An antibody Fv against an Entamoeba Ras family protein

The target is an Entamoeba protein of the Ras family of small GTPases.

Target sequence: MPDEKTYLLRSKLVGYTDSYDLYELFTGKLIPESQGCDYENFEFLIFDRKIICQVNATLHIEQCISNPSSIRGFQILFCIYDVNDKESIQFLKVQIPFIHQKCQLTKIVVIGITDGSESSVVTEQDIIEMTLNYKFYHLKLNANDNKKEMLQKYCLGYLLQNDSEFKVFYDTHIQEVNKSYGGLKSIEPHKRSKVKSCVIV

Starting Fv: VH: EVKLEESGAELVRPGASVTLSCAASGYDFTSSQVHWVKQPPVGGLEWIGTLNPTFGRIAYNQNFKGRATLTADKSSSTAYMELRSLTSEDSAVYYCTRRLENLGPYASGIVMGYWGQGTSVTVSS VL: DIQMTQSPSSLSASLGGKVTITCQSSQDVRNLLGWYQHKPGKGPRLLIHYTSYLAPDIPSRFSGSGSGRDYSFSISNLEPEDTATYYCLQRSRRPRTFGAGTKLELK

Structure prediction before any mutation:
């Protein structure tokens, strides 16, 4: 088991395209052609606690649906669509219900990938239709954006929502920061604003 | 209807290069990967590589890396494969292929479901 | 690279009969395996994807099964049009690799 000061979160990238394309998008690393590394670890410190986010991109969505035991250790599912391809979001509209039924994952984060232009054939209505029946987060990212801050945000949000020991630890350290600033309230912890908007809708 | 129309047969000399084309219609070309597959006269099919027009990524089979170049022209919805330094072992039928549509929980965006008719390349010695 | 050992390399069968073709992979391919029919002068035709799921417009007399490293493909109620070469394909790891093919002839 990990050290009690280390938190391991496993995440899975899924989408209608090749998982190696998704892996390179999130890690910035090529999978070796002859033998691939199936995942990449991203490490963060929150106060003195180490958080490891394992990003795994070698499994396909079909495996989530057909063999849920092969993915039970994953806490976060990053579902990818292309803002300039309606088939990519239609793929997710079809597949997310089956994933939810079979895998019962606690967090789904849907990511629309942009090319940096204002162009989008995926409409607000497409996004609304996808989000109406399921509690998940949605954001858009440029393909060239640094993914580490996004991963840290959702890993922290996951732990605060789903790990009571971590939440007590975190709240205690925020209180100590408040005392260090002479009783002034610290800046609010990184807000999980999408939890309210995504979970309800 | 999805169609992949491949260029015509090629007769080339050893050491030359050839560029094969695959004109796509019936779908948004930038929304789907294009794969290339070799069928030699003897032996089984061999995957050459994959071009993702949306993300600009290309993956090659190691056996073709450095000799094959995959490109695409979005304005004409056409994928290209250049093979360089041809030998008689490159004589084959070459296919372009595209993913199957998402028709259910087990249809992936990388299943090769639509195929061109093939381009015959003959390298004469 | 994942090696796909396809067996047999050829077979003959009678109309109305049944044949079974196997593929064994050198590594677990996690059910990410398809079956293709190939006839001369045409592009390959997808029959089965993800081990057992029929492609669109493929008759149910085609079937597939398997897991891990061991996969099977069967054609029942053989018809004259089934004369072809059949290939398995794994898409679990790059490069995607095909079996060597099975040439089926009907009497």
């Amino acid at each position: 088991m990990p050290d009690e000061k280390t938190y391991l979160l496993r995440s899975k990238l899924v989408g209608y395209t090749d998982s190696y394309d998704l892996y390179e998008l999130f890690t910035g690393k090529l999978i070796p052609e002859s033998q691939g590394c199936d995942y990449e670890n991203f490490e963060f410190l929150i106060f003195d606690r180490k958080i490891i986010c394992q990003v795994n991109a070698t499994l396909h969505i079909e495996q989530c649906i057909s063999n849920p035991s092969s993915i039970r250790g994953f806490q976060i599912l990053f579902c990818i669509y292309d803002v300039n391809d309606k088939e990519s979001i239609q793929f997710l509209k079809v597949q997310i219900p089956f994933i939810h039924q079979k895998c019962q994952l606690t967090k789904i984060v849907v990511i629309g990938i942009t090319d940096g232009s204002e162009s989008s054939v995926v409409t607000e209505q497409d996004i609304i239709e996808m989000t109406l029946n399921y509690k998940f987060y949605h954001l858009k990212l440029n393909a060239n954006d640094n993914k580490k801050e996004m991963l840290q945000k959702y890993c922290l949000g996951y732990l605060l929502q789903n790990d009571s020991e971590f939440k007590v630890f975190y709240d205690t350290h925020i209180q100590e920061v408040n005392k260090s600033y002479g009783g002034l309230k610290s800046i609010e912890p990184h807000k999980r604003s999408k939890v309210k908007s995504c979970v309800i809708v | 209807e999805v169609k992949l129309e491949e260029s015509g047969a090629e007769l080339v000399r050893p050491g030359a290069s050839v560029t094969l084309s695959c004109a796509a219609s019936g779908y948004d070309f930038t929304s789907s990967q294009v794969h290339w597959v070799k069928q030699p006269p003897v032996g089984g099919l061999e995957w050459i590589g994959t071009l993702n027009p949306t993300f600009g990524r290309i993956a090659y089979n190691q056996n073709f890396k450095g000799r094959a170049t995959l490109t695409a022209d979005k304005s004409s919805s056409t994928a290209y494969m250049e093979l360089r330094s041809l030998t008689s072992e490159d004589s084959a039928v070459y296919y372009c292929t595209r993913r199957l549509e998402n028709l259910g929980p087990y249809a992936s965006g990388i299943v090769m479901g639509y195929w061109g008719q093939g381009t015959s390349v003959t390298v004469s010695s | 690279d994942i090696q796909m050992t396809q067996s047999p390399s050829s077979l003959s069968a009678s109309l109305g009969g049944k044949v079974t073709i196997t593929c064994q992979s050198s590594q677990d391919v996690r059910n990410l395996l398809g079956w293709y029919q190939h006839k001369p002068g045409k592009g390959p035709r997808l029959l089965i994807h993800y081990t057992s799921y029929l492609a669109p417009d493929i008759p149910s007399r085609f079937s597939g099964s398997g897991s891990g490293r061991d996969y099977s493909f069967s054609i029942s109620n053989l018809e004259p049009e089934d004369t072809a070469t059949y290939y398995c394909l794994q898409r679990s790891r790059r490069p995607r690799t095909f079996g060597a093919g099975t040439k089926l002839e009907l009497k």

The site spans loops and helices around Y16 to L25, H60 to S66 and N84 to F91, together with strand residues such as D82 and I113. Binder residues are marked HC (heavy chain) or LC (light chain), and unmarked residues belong to the target. Numbering is sequential along each chain. All structures and outcomes here are computed predictions, untested by experiment. Each design is compared with its parent, the best design so far.

1. LC R94K replaces an arginine that forms a salt bridge with D18 and rests against Y20. The model suggests that this loosens binding, and the parent stays. No reliable pose emerges. Since the charge is conserved, arginine's reach or hydrogen bonding may matter in this setting.

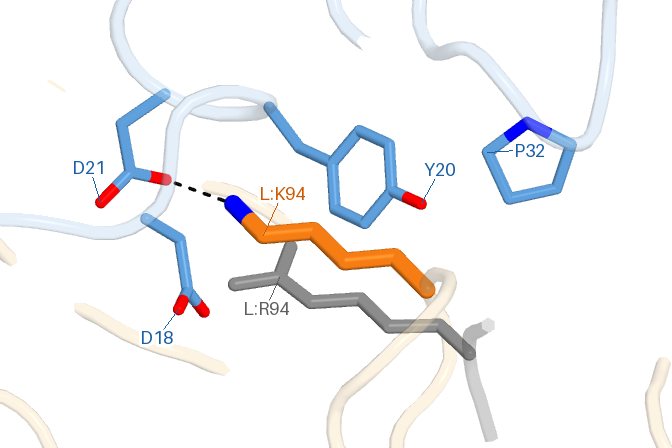
LC R94K near D18, Y20, D21 and P32, with the old side chain gray, the new one orange and target residues blue. Each close-up shows one of several predicted models, with close polar atoms joined by dashes; only those that persist from model to model count as bonds in the text.

2. HC G56R, HC E101P and HC N102H alter a glycine without steady contacts, a glutamate close to E87 and an asparagine against F91. Together they are predicted to help binding greatly, and this design becomes the parent. HC R56 pairs with D82 and D115. HC H102 lies against Y16, Q90 and F91, with backbone hydrogen bonds to Y16 and E87. Losing the glutamate probably relieves repulsion from E87, but no single change can be credited.

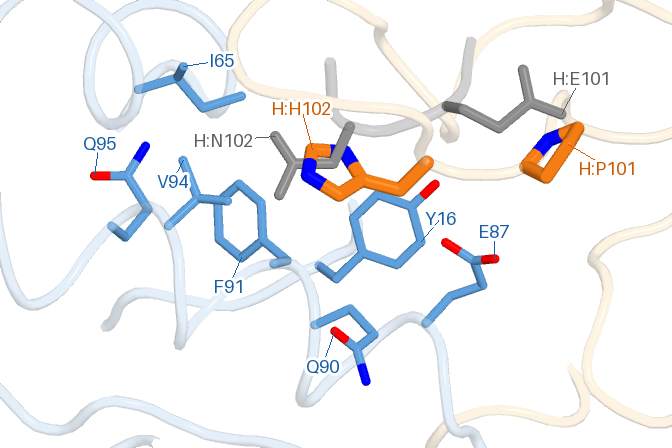
HC N102H and HC E101P, with target residues including Y16, E87, Q90 and F91.

3. LC Y50Q and LC R94G remove a ring lying on E62 and Q63 and an arginine that now bridges D18, D21 and E24 while touching Y20. Against the parent, predicted binding is much weaker, and both are discarded. The pose is uncertain, though lost packing and lost charge pairing are both plausible causes.

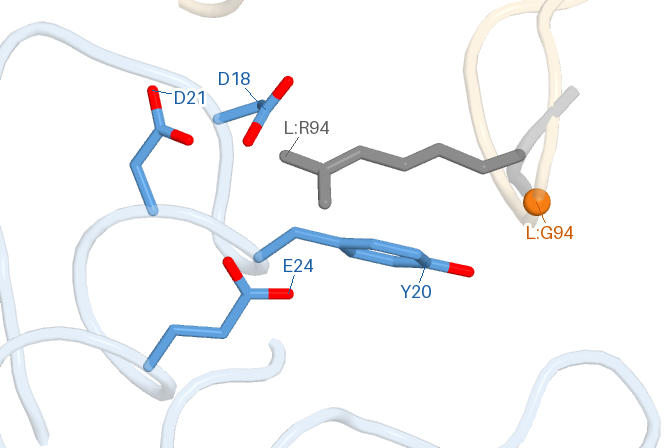
LC R94G laid onto the parent's pose, beside D18, Y20, D21 and E24.

4. HC T54V and HC R56I replace a threonine that touches D82 and hydrogen bonds to D85, and the arginine paired with D82 and D115. Should the binder carry both, its affinity is expected to fall sharply, so the parent stands. Neither new residue holds a contact, and HC R57 loses its salt bridge to E24. Hydrocarbon side chains probably suit these aspartates poorly.

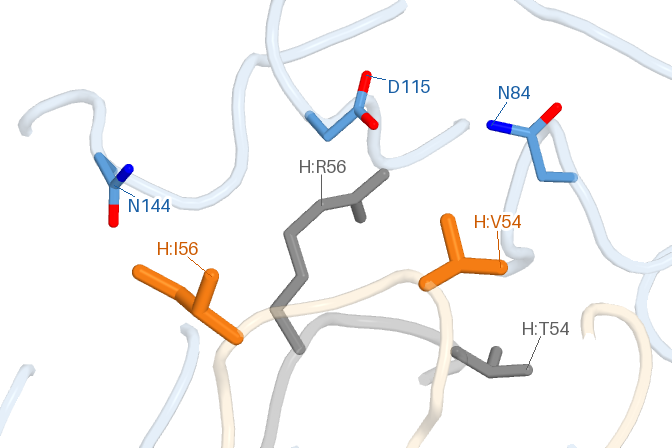
HC T54V and HC R56I near N84, D115 and N144, with the parent laid onto the new pose.

5. LC Y50K and LC Y53F change the tyrosine on E62 and Q63 and another that grazes S66. Computed affinity shows a steep decline from the parent, and neither is kept. Without a dependable pose the cause is unclear, but offering a lysine to E62 does not appear to make up for what is removed.

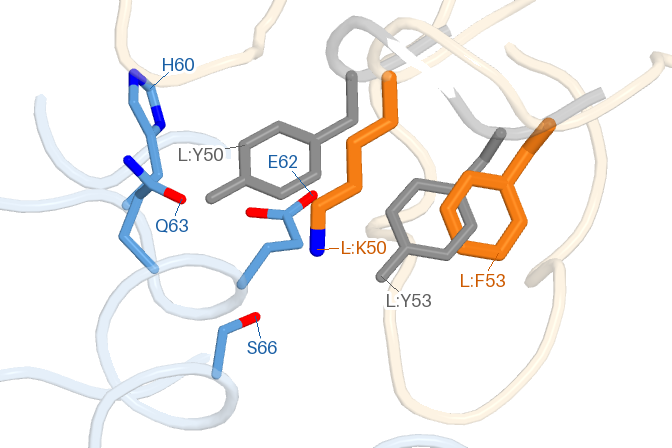
LC Y50K and LC Y53F with H60, E62, Q63 and S66.

6. HC T54V and LC Y50S take away the hydroxyl bonded to D85 and the ring on E62 and Q63. This variant is predicted to bind less avidly than the parent and is dropped. The valine still touches D82 and D85 but cannot supply that hydrogen bond, and the serine scarcely reaches E62. Either loss could be responsible.

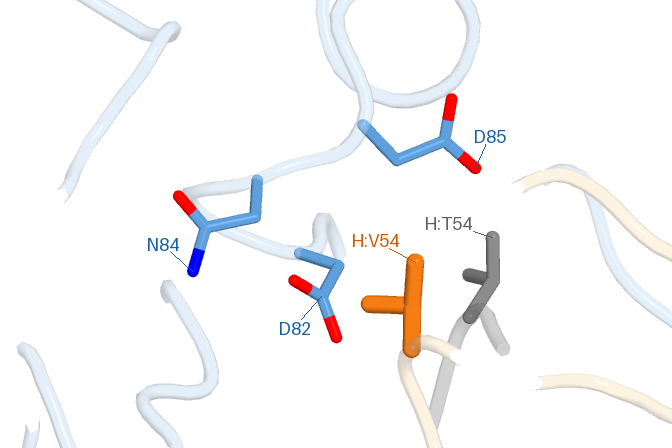
HC T54V with D82, N84 and D85.

7. LC R94M alone replaces the arginine that engages D18, D21, E24 and Y20. The modeled complex suggests much looser binding, and the parent remains. Methionine keeps the packing on Y20 but gives up the salt bridges and a backbone hydrogen bond, on which this parent seems to depend.

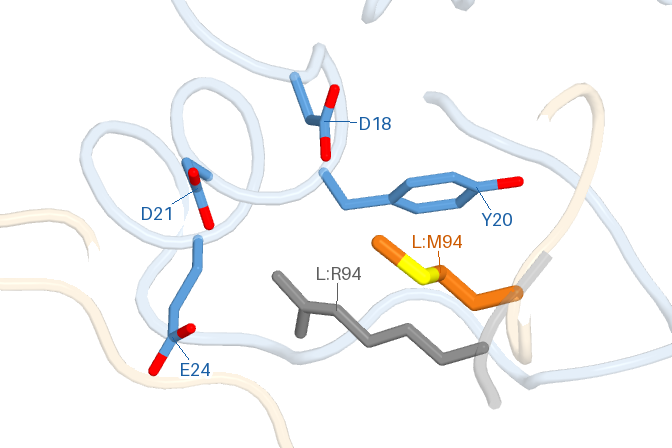
LC R94M with D18, Y20, D21 and E24.

8. HC Q33R and LC R93Q change a glutamine hydrogen bonded to T17 and an arginine that bonds to the Q35 backbone and touches G36. In the prediction, the pair seems to hurt binding badly and is set aside. No trustworthy pose is available to explain the result or separate the changes.

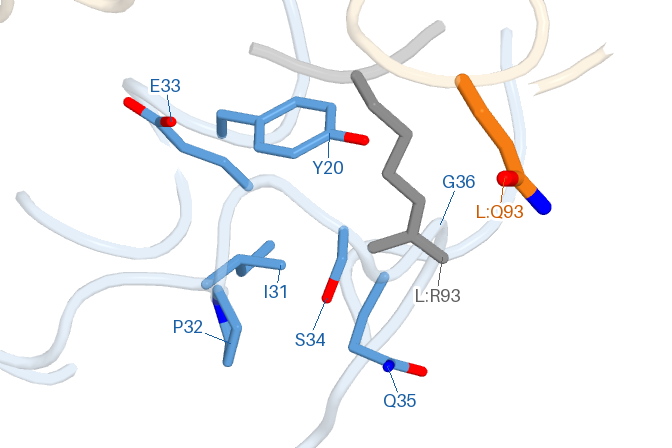
LC R93Q with Y20 and the loop from I31 to G36.

9. HC I110G, LC L54R and LC R94M replace an isoleucine lying on Y16, T17 and D18, a leucine with no lasting contact, and the arginine bridging D18, D21 and E24. Modeled binding is weaker than the parent's, so none is carried forward. The glycine only brushes its neighbors, LC R54 finds no partner, and LC M94 retains just Y20. The missing salt bridges are a likely cost.

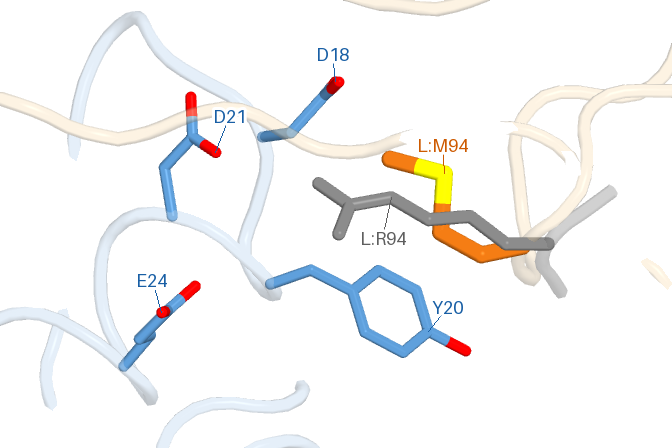
LC R94M beside D18, Y20, D21 and E24.

10. HC S31G and LC L32N alter a serine hydrogen bonded to D85 and a leucine against H60. With both, affinity is expected to hold about steady, and the parent is retained. The glycine loses the bond to D85, while the asparagine stays against H60 and adds a hydrogen bond to it. The effects may cancel, or both may be small.

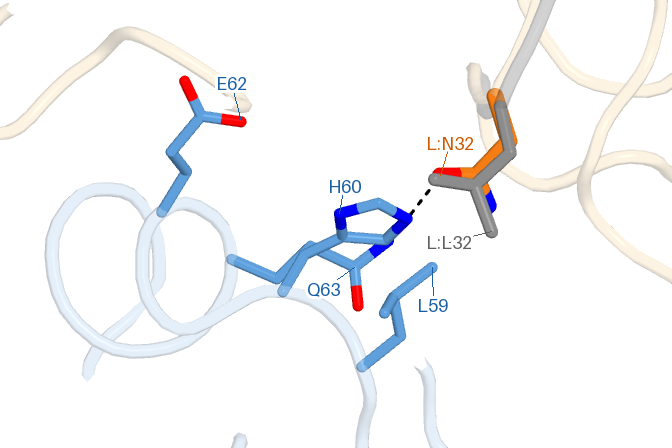
LC L32N with L59, H60, E62 and Q63.

11. HC P53R and HC I110G replace a proline that grazes D82 and the isoleucine on Y16, T17 and D18. Predicted affinity improves, and this design becomes the parent. Neither new residue makes a firm contact, but the pose shifts: HC T54 trades its hydrogen bond to D85 for bonds to D82 and N84, and meets I113. The benefit probably comes from this reseating, which either change could permit.

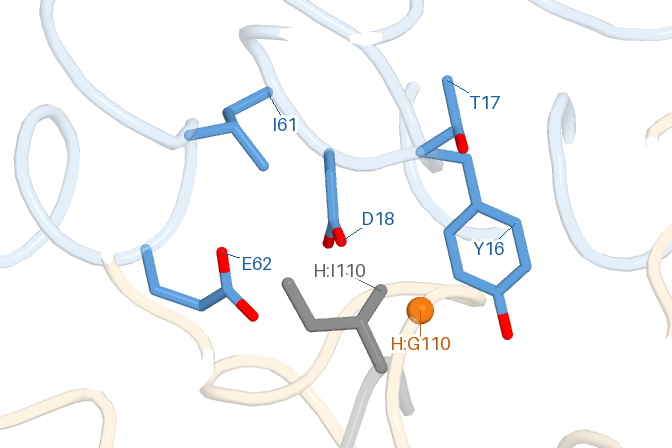
HC I110G with Y16, T17, D18, I61 and E62.

12. HC P101N, LC R91T and LC R93V change a proline skimming Y16 and E87, an arginine that bridges D18 and E62 and has a backbone bond to H60, and an arginine bonded to Q35. The variant is predicted to bind about as well as the parent, which stays. The new residues make little or no contact. However, LC R94 gains a salt bridge to D18, perhaps covering for LC R91.

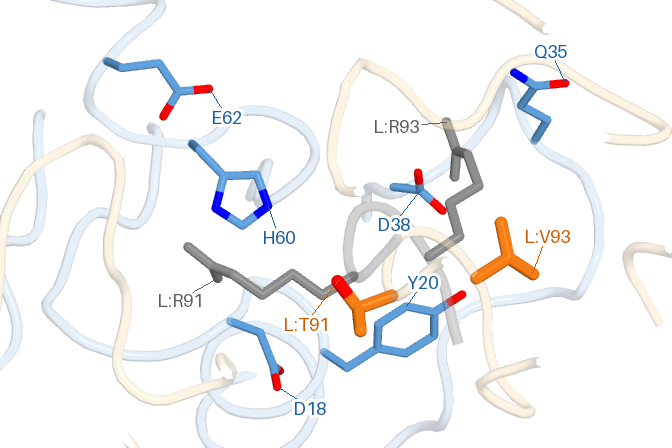
LC R93V and LC R91T with D18, Y20, Q35, D38, H60 and E62.

13. HC S32G and HC R56G remove a serine with no stable contact and an arginine that now only rests on A143. The model suggests essentially unchanged binding, and the parent is kept. HC G32 grazes D85, HC G56 holds no contact, and HC T54 switches back to D85. Having no salt bridges in this parent, HC R56 may have little to lose.

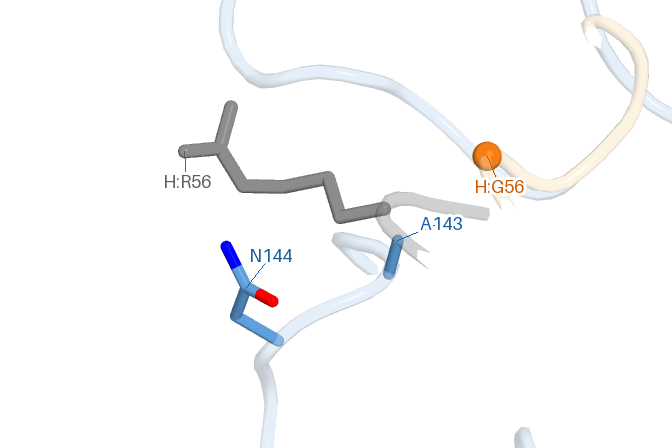
HC R56G with A143 and N144.

14. HC F55E replaces a ring nestled among T17, L22, L25 and I113. The change is predicted to hurt binding and is not adopted. The glutamate makes no lasting contact, and HC T54 loses D82 and N84, although HC R53 picks them up. A carboxylate is presumably a poor match for this largely hydrophobic patch.

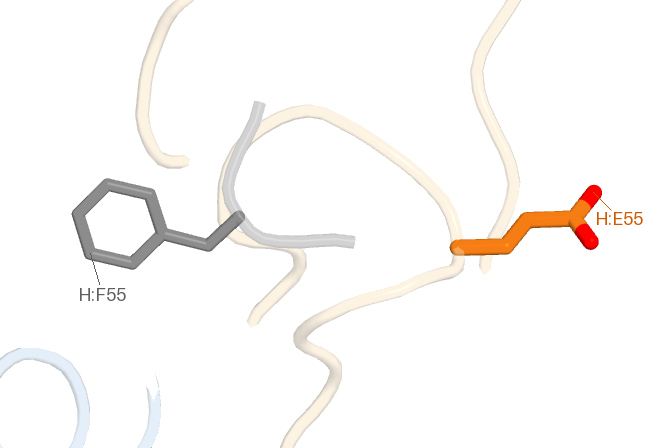
HC F55E, with the parent laid onto the new pose and no target residue near enough to draw.

15. HC G109Y, LC Y50W and LC R94L alter a glycine bonded backbone to backbone with Y16, a tyrosine that touches E62 and bonds to S66, and the arginine on Y20, now bridging D21 and E24. Computed binding is weaker, and the parent stands. The new residues pack, respectively, on Y16 and T17, on E62 and on Y20, but the polar links vanish, as does the bridge from LC R91 to E62. Packing apparently fails to repay these combined losses.

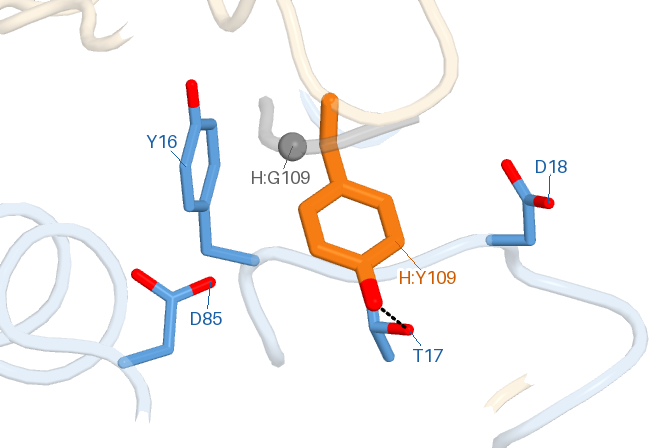
HC G109Y with Y16, T17, D18 and D85.

16. LC R94M replaces the arginine that lies on Y20 and pairs with D21 and E24. With this change, affinity is expected to rise, and the design becomes the parent. Methionine keeps Y20, while HC N52 and HC F55 gain contacts with Y16 and HC L103 gains a backbone bond to E87. The same change was strongly disfavored in design 7, which lacks only HC P53R and HC I110G. The shifted pose probably relies less on these salt bridges.

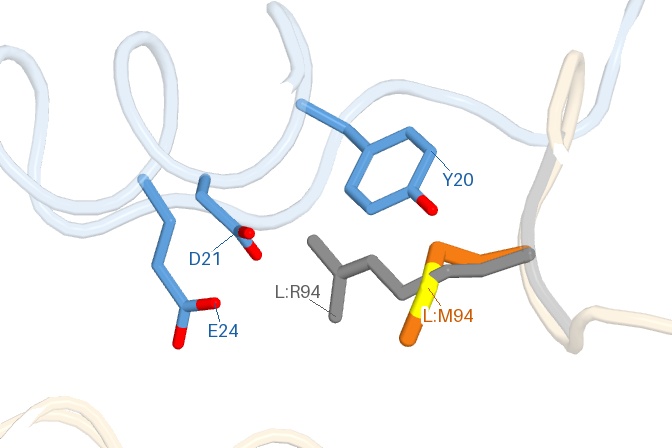
LC R94M with Y20, D21 and E24.

17. LC R91L removes the arginine that bridges D18 and E62 and has a backbone bond to H60. Predicted affinity declines steeply, and the parent remains. Leucine finds no steady partner, the pose moves, and HC F55 loses Y16 and I80. Unlike in design 12, no LC R94 is present to take up D18, which may explain the difference, although the substitutions also differ.

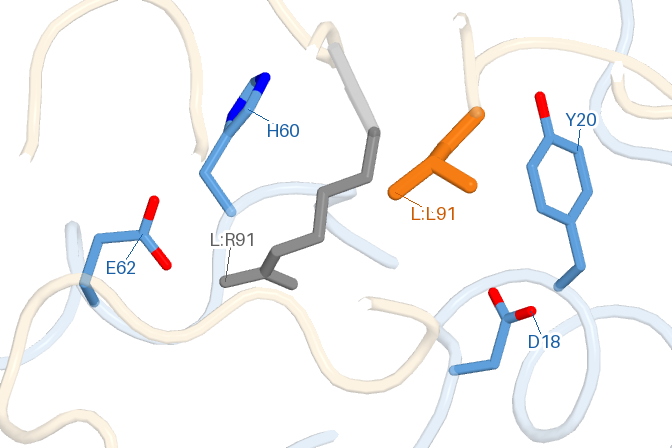
LC R91L with D18, Y20, H60 and E62.

The best overall is design 16, predicted to bind far better than the starting Fv and modeled with a confident interface. It carries HC P53R, HC G56R, HC E101P, HC N102H, HC I110G and LC R94M.

Final Fv: VH: EVKLEESGAELVRPGASVTLSCAASGYDFTSSQVHWVKQPPVGGLEWIGTLNRTFRRIAYNQNFKGRATLTADKSSSTAYMELRSLTSEDSAVYYCTRRLPHLGPYASGGVMGYWGQGTSVTVSS VL: DIQMTQSPSSLSASLGGKVTITCQSSQDVRNLLGWYQHKPGKGPRLLIHYTSYLAPDIPSRFSGSGSGRDYSFSISNLEPEDTATYYCLQRSRMPRTFGAGTKLELK

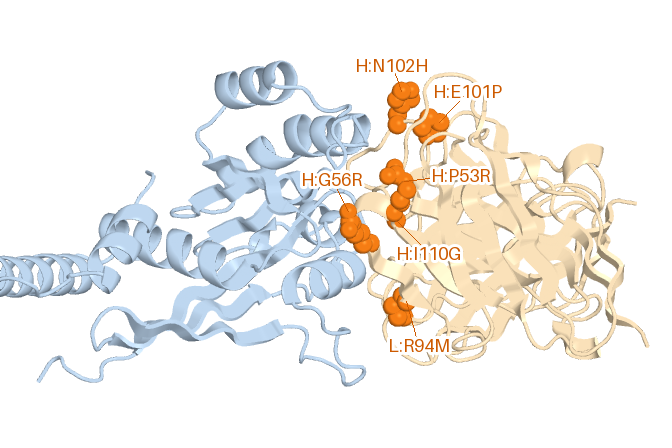
The final complex, with the target pale blue, the binder pale orange and side chains that differ from the start as orange spheres.

The predictions favor a binder that meets this acidic surface with positive charges and hydrogen bond donors. In the final model, LC R91 bridges D18 and E62, LC R96 also pairs with D18, HC R99 with D85, and HC R53 with D115. The hydroxyl-bearing HC T54 suits D82 and N84. Near E87, the favored combination has no acid at HC 101 and a histidine at HC 102.

They also favor an aromatic ring at HC 55, against L22, L25 and I113, and a tyrosine at LC 50, along E62, Q63 and S66, though the latter is only ever varied alongside other changes. Glycines at HC 109 and HC 110 fit beside Y16. At LC 94 the preference depends on context: arginine before the pose shifts, and methionine on Y20 afterward.

The changes to avoid are an acid in the hydrophobic patch, hydrocarbon in place of the polar partners of D82 and D85, and removal of the arginine at LC 91 without a neighbor to compensate. Once the pose moves, a change disfavored earlier deserves another look.